The target was the riboflavin biosynthesis protein RibT from Sinobaca, possibly a single domain of it: MFMKFKPAQRKIAMGLLSYTPEEKSIKLLLETVQKYETESSWELFLWKEKEDIVGVIGIVNETENTVRLQHLCINPSYRGEGLGRKMVEVMQQRLQKNMVPSDAVKSFLESCQQEETQST

The starting binder was a nanobody of 119 residues: QVQLVESGGGLVQPGGSLRLSCAASGFTISSADMYWVRQAPGKGPEWLSHMEGGSGTTKYTDSVKGRFTISRDNAKNTLYLQMNSLKPDDTAVYYCVALVLHGIPPVYWGQGTQVTVSS

This is the structural model for those sequences.
Amino acid sequence: MFMKFKPAQRKIAMGLLSYTPEEKSIKLLLETVQKYETESSWELFLWKEKEDIVGVIGIVNETENTVRLQHLCINPSYRGEGLGRKMVEVMQQRLQKNMVPSDAVKSFLESCQQEETQST
Amino acid sequence: QVQLVESGGGLVQPGGSLRLSCAASGFTISSADMYWVRQAPGKGPEWLSHMEGGSGTTKYTDSVKGRFTISRDNAKNTLYLQMNSLKPDDTAVYYCVALVLHGIPPVYWGQGTQVTVSS
């Protein structure tokens, strides 16, 4: 279930975003979170499973009909069960826009699809 | 259990000095990237200084370069920030932050220590 990011959740959001390879320093993480706090086109959502915040999805509104999927990060303990795909599907249904993943997110999603196909 | 505890904050006059300490437990401080971050009233957090794990290479943001010095004592597992030539604009809560390889999550924050620079 998605919750919209609020500044009070900054530390939790940084923890989840730090699983992204490109976010390898506190300086970069602070810059990224500042964009989600201050730039209206940048929106961050937290995913809650039961009592735990276990994932984040970050989007950037590029056009009226297109958003870029900038971040998709999941707590390692919750990976491998299709949660990333579920988060993307729920966000697509919410936004009703074309979602185009960044290169890093694209590689992550392709890896998840390959694992799912092999299991059938 | 990873824990970071800052101390050494307080009230100081402009031009004064303070030394902040950050006692770490649950990990070896020299194996992590260690940072000082501050948050002034009504502002977002600002990165100040970074000490790389292993190498100990240091970096500073321009506004504190030459005035602030990051250091560590591996035997005490403690990070320091020596702050000289303090200005009213340095008034903030100062946080010790660690990026710990293989942490879950890998980012750990201390509780913060208040520094107030006022005449």

The site was largely helical, and numbering here runs sequentially along each chain, with no antibody scheme. In CDR1, binder Y35 lay against target S25 and I26 and hydrogen-bonded to the I26 backbone. In CDR3, V97 and V107 also met target I26, while P105 and P106 covered target G15, S18 and Y19. Framework residues V37, P45, W47 and W109 together reached target R10, K11, M14, K27 and L30.

All structures and outcomes described here were computed, and no affinity was measured. Each variant was made from the best design so far, called the baseline, and compared with it.

The first variant replaced P with S at position 106, where the proline rested on target S18 and Y19. Predicted affinity decreased sharply, and no reliable pose emerged. Serine is more polar and flexible, and may have suited this patch less well.

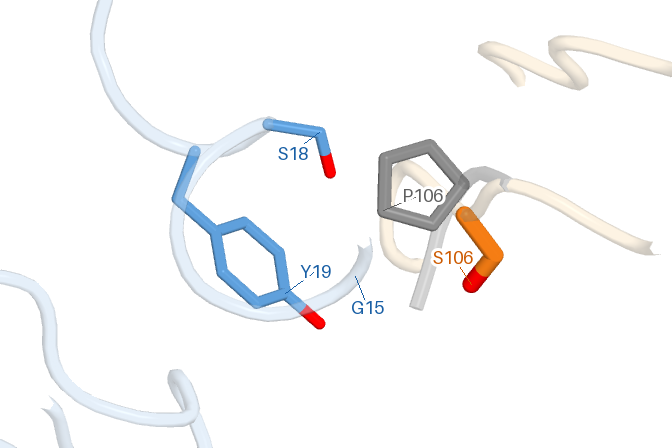
P to S at position 106 is overlaid on the earlier pose near target G15, S18 and Y19, with the old side chain gray, the new one orange and the target blue. The close-ups each come from a single predicted structure, whose polar contacts are dashed; some don't hold up in repeat predictions, and the text doesn't count them.

The next combined T to S at position 57, L to K at 101 and P to F at 106. Only the proline had steadily touched the target, at S18 and Y19. The modelled interaction became much weaker, with no dependable placement. An aromatic ring may have crowded the helix, though its effect was not isolated.

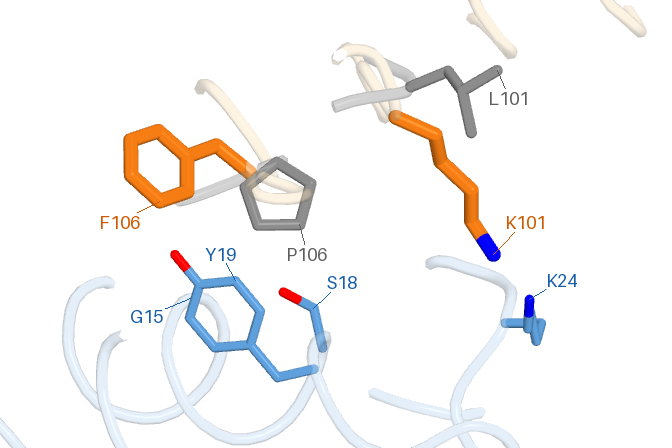
P to F at 106 and L to K at 101 are overlaid on the earlier pose beside target G15, S18, Y19 and K24.

Y to F at position 35 was tried with I to W at 104 and P to H at 106. The tyrosine had met target S25 and I26, the isoleucine had grazed Y19 and N75, and the proline had covered S18 and Y19. A large decrease in predicted affinity followed, and the pose was uncertain. Phenylalanine lacks the hydroxyl that probably bonded to the target backbone, but either CDR3 replacement could also have contributed.

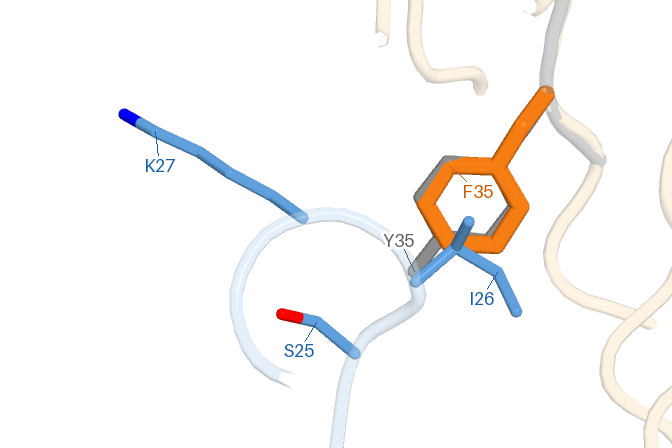
Y to F at 35 is overlaid on the earlier pose with target S25, I26 and K27.

Another variant carried H to S at position 102, P to K at 106 and V to I at 107. The histidine had no stable contact, the proline met target S18 and Y19, and the valine met I26. The modelled interaction weakened greatly and gave no trustworthy pose. Lysine may have been unwelcome on a target face already rich in positive charge.

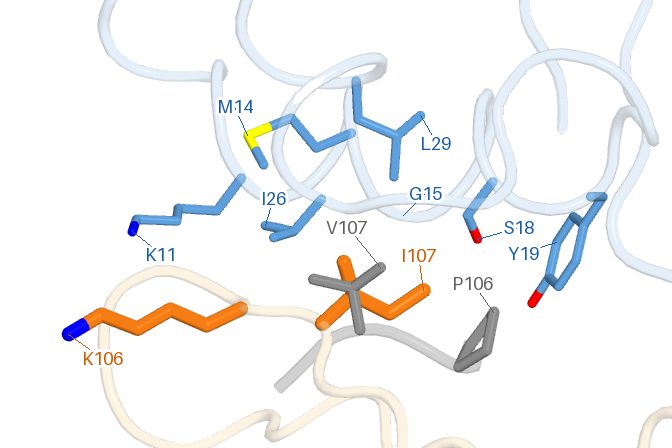
V to I at 107 and P to K at 106 appear with target K11, M14, G15, S18, Y19 and I26.

V to I at position 107 was then paired with T to D at 57 and L to F at 99. The valine had touched target I26, the leucine had only brushed K24 and S25, and the threonine had no lasting contact. Predicted affinity increased, and all three replacements entered the baseline. F99 now lay against target S18, K24, S25 and I26, and I107 reached M14 and S18 as well as I26, while D57 made no steady contact. The larger nonpolar side chains probably filled space around target I26, although the credit could not be divided.

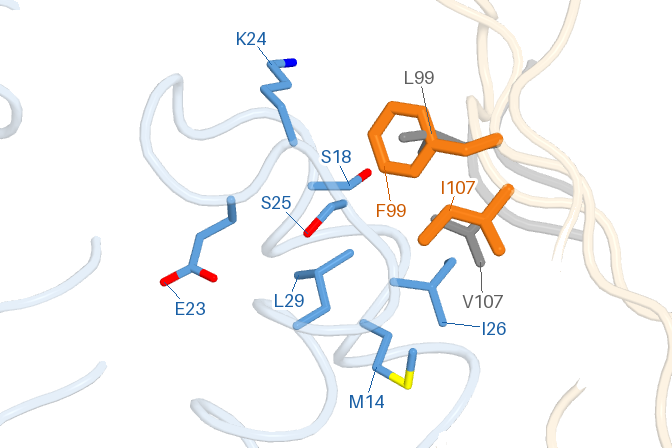
V to I at 107 and L to F at 99 are shown among target M14, S18, K24, S25 and I26.

F to E at position 99 exchanged the ring that met target S18, K24, S25 and I26 for a carboxylate. The modelled interaction was far weaker, and the binder could not be placed reliably. Despite the nearby target K24, this spot apparently preferred nonpolar surface to a complementary charge.

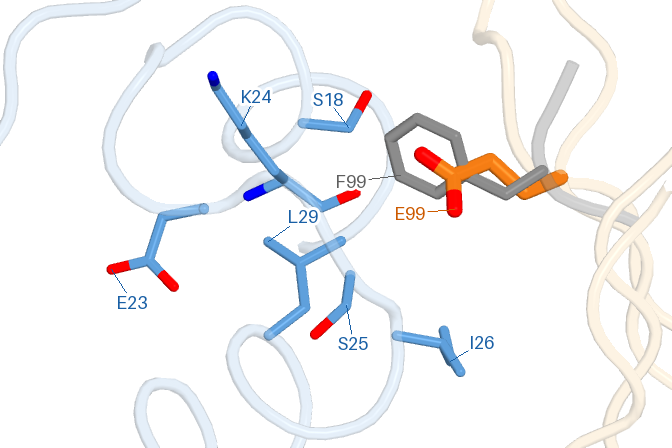
F to E at 99 is shown with target S18, E23, K24, S25, I26 and L29.

G to S at position 53 altered a CDR2 residue with no regular target contact. Predicted affinity increased, and the serine was kept. It formed no steady contact either, so the interface did not explain the gain.

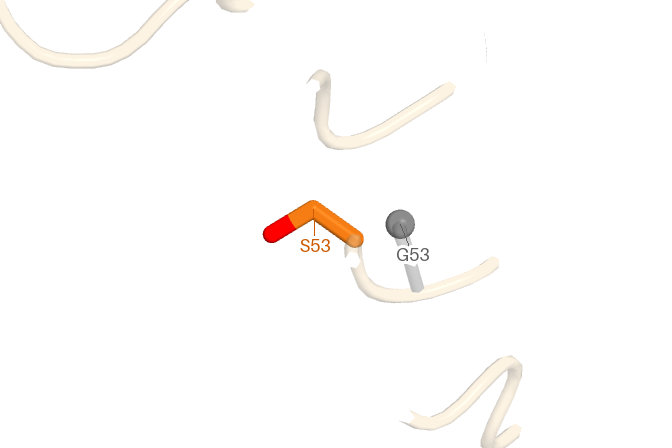
G to S at 53 is shown with no target residue near enough to draw.

The following variant made V to L at position 97, F to Y at 99 and P to G at 106. In this baseline the valine touched target I26, the phenylalanine spanned S18 and K24 through I26, and the proline met Y19. Predicted affinity decreased steeply, leaving no credible pose. Crowding near target I26 and a looser loop were both plausible causes.

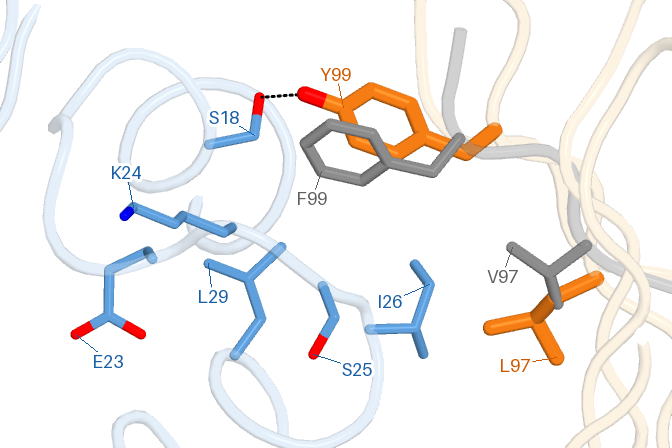
F to Y at 99 and V to L at 97 appear beside target S18, K24, S25, I26 and L29.

F to L at position 99 came with I to E at 104 and I to L at 107. The old residues had met, respectively, target S18 and K24 through I26; P76; and M14, S18 and I26. The modelled interaction grew much weaker. L99 retained only target K24 and S25, L107 traded S18 for G15, and E104 still touched P76. Thinner packing around target S18 and I26 was a likely cause, though the new charge may also have mattered.

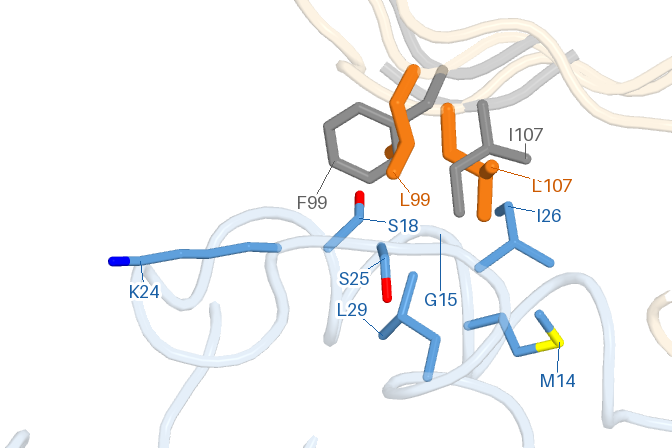
F to L at 99 and I to L at 107 are drawn with target M14, G15, S18, K24, S25 and I26.

F to S at position 99 and I to L at 107 changed two residues that shared target S18 and I26. There was a large decrease in predicted affinity, with no convincing pose. Serine presumably left empty much of the space the ring had filled, but the leucine's part remained unknown.

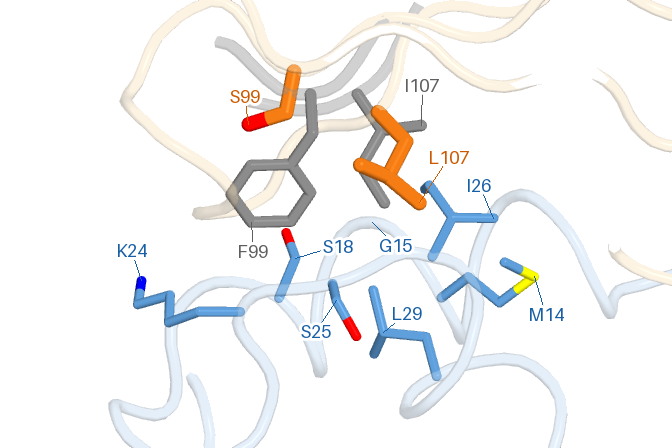
I to L at 107 and F to S at 99 are overlaid on the earlier pose near target M14, S18, K24, S25 and I26.

Y to E at position 35, I to M at 104 and P to W at 106 replaced residues that had touched target S25 and I26, P76, and Y19, respectively. The modelled interaction weakened markedly, and the binder shifted. E35 still met target I26 but lost S25 and the backbone hydrogen bond. M104 reached Y19 as well as P76, and W106 only skimmed Y19. The added bulk in CDR3 apparently could not make up for the lost tyrosine, and may itself have displaced the binder.

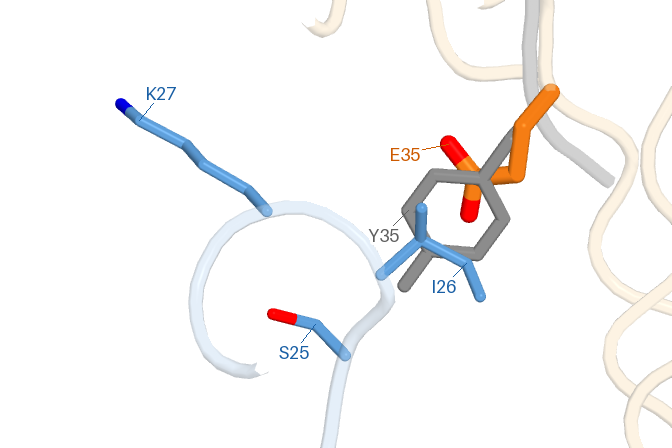
Y to E at 35 is shown against target S25, I26 and K27.

V to D at position 100 accompanied P to A at 106. The valine had no consistent contact, and the proline lay on target Y19. Predicted affinity increased, and both replacements joined the baseline. Neither new residue touched the target steadily, but binder I104 gained target Y19 and P105 gained S18 and Y19, while I107 lost S18. A small alanine may have let its neighbours settle onto the helix, or the aspartate may have suited the basic surroundings. Proline was therefore not indispensable at 106.

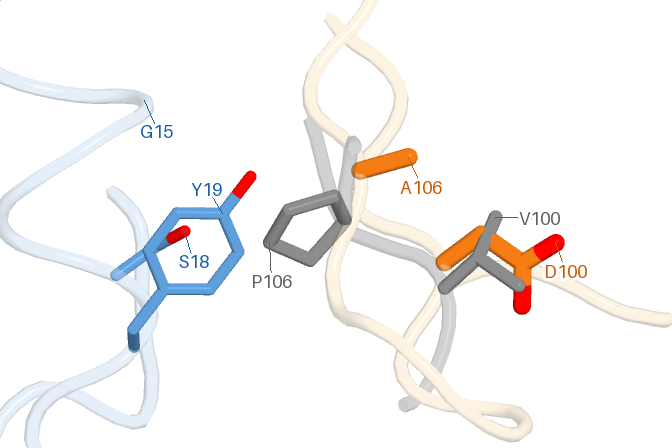
P to A at 106 and V to D at 100 appear with target G15, S18 and Y19.

Y to L at position 35 and I to F at 107 removed the tyrosine bonded to target I26 and the isoleucine lying on M14 and I26. The modelled interaction became far weaker, and its geometry was unresolved. Leucine has no side-chain hydrogen-bonding group, and phenylalanine may have been too large for its space.

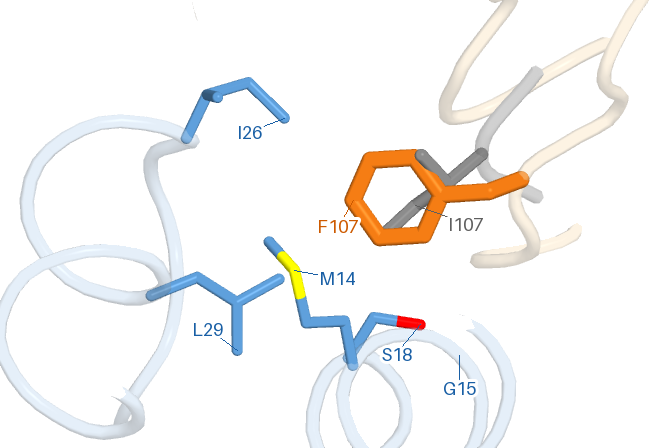
I to F at 107 is drawn among target M14, G15, S18, I26 and L29.

A further variant combined Y to F at position 35, I to V at 104 and I to M at 107. These residues had met target S25 and I26, Y19 and P76, and M14 and I26, respectively. Predicted affinity decreased greatly, without a secure pose. The missing hydroxyl was again a suspect, as was poorer packing by the reshaped CDR3 side chains.

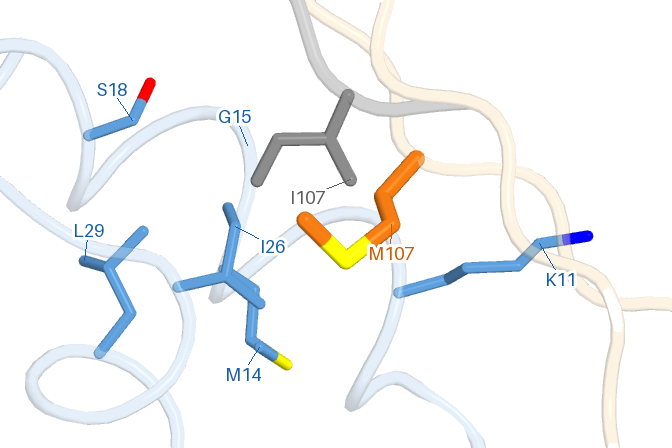
I to M at 107 is shown near target K11, M14, G15, S18, I26 and L29.

Y to A at position 35 was coupled with F to M at 99. The tyrosine had contacted target S25 and I26, and the phenylalanine by now reached L29 alongside S18 and K24 through I26. The modelled interaction was much weaker. M99 kept all the ring's partners, whereas A35 retained only target I26, without the hydrogen bond. Binder P105 also lost target S18, and I107 lost I26. This pattern pointed toward the tyrosine's removal, without clearing the methionine.

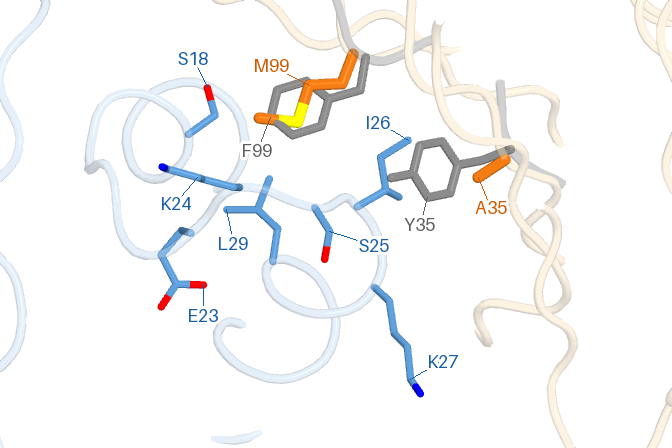
F to M at 99 and Y to A at 35 appear with target S18, K24, S25, I26, K27 and L29.

P to Y at position 105 and I to T at 107 replaced residues lying on target S18 and Y19, and on M14 and I26. Predicted affinity decreased heavily, and no pose could be trusted. Tyrosine may have disturbed the loop, while threonine would have put a hydroxyl against nonpolar partners.

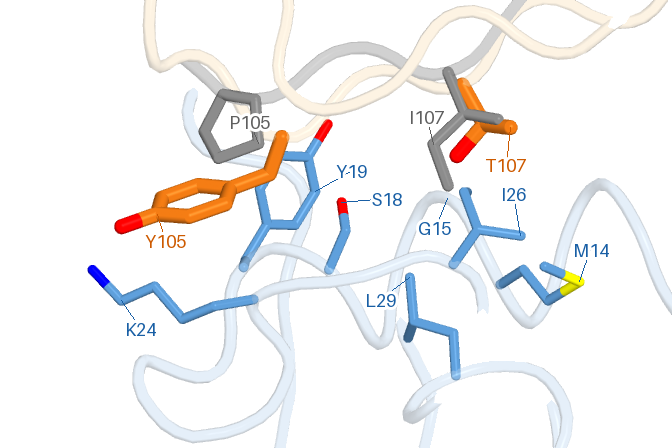
P to Y at 105 and I to T at 107 are overlaid on the earlier pose by target M14, S18, Y19 and I26.

The best design carried S53, D57, F99, D100, A106 and I107. Its predicted affinity was far higher than the starting binder's, and its interface was modelled with confidence.

Its sequence was: QVQLVESGGGLVQPGGSLRLSCAASGFTISSADMYWVRQAPGKGPEWLSHMESGSGDTKYTDSVKGRFTISRDNAKNTLYLQMNSLKPDDTAVYYCVAFDLHGIPAIYWGQGTQVTVSS

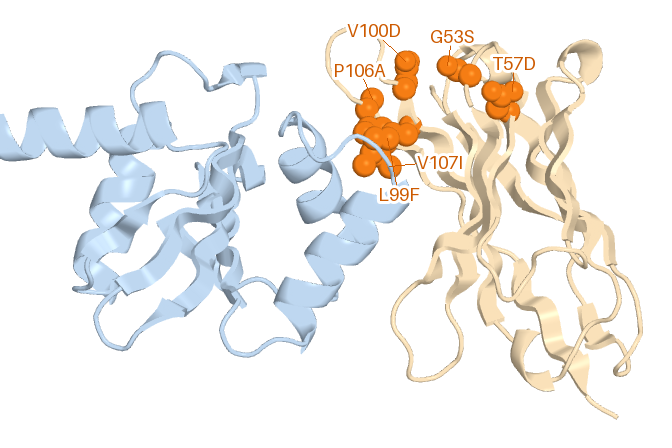
The final complex shows the target in pale blue, the binder in pale orange and the side chains that differ from the start as orange spheres.

The predictions favored a binder that surrounded target I26 with Y35, V97, F99 and I107. They preferred a tyrosine at 35, bonded to the target backbone, a nonpolar ring at 99, and a branched aliphatic residue at 107 that also reached target M14. Nonpolar I104 and P105 covered target S18, Y19 and P76, helped perhaps by a small alanine at 106. Framework V37, P45, W47 and W109 supplied further packing but were never varied. The clearest replacements to avoid were glutamate at 99 and, in the starting loop, serine at 106, each tested alone. Losing Y35, or placing a bulky or charged residue at 106, also went with much weaker modelled interactions, though always alongside other replacements.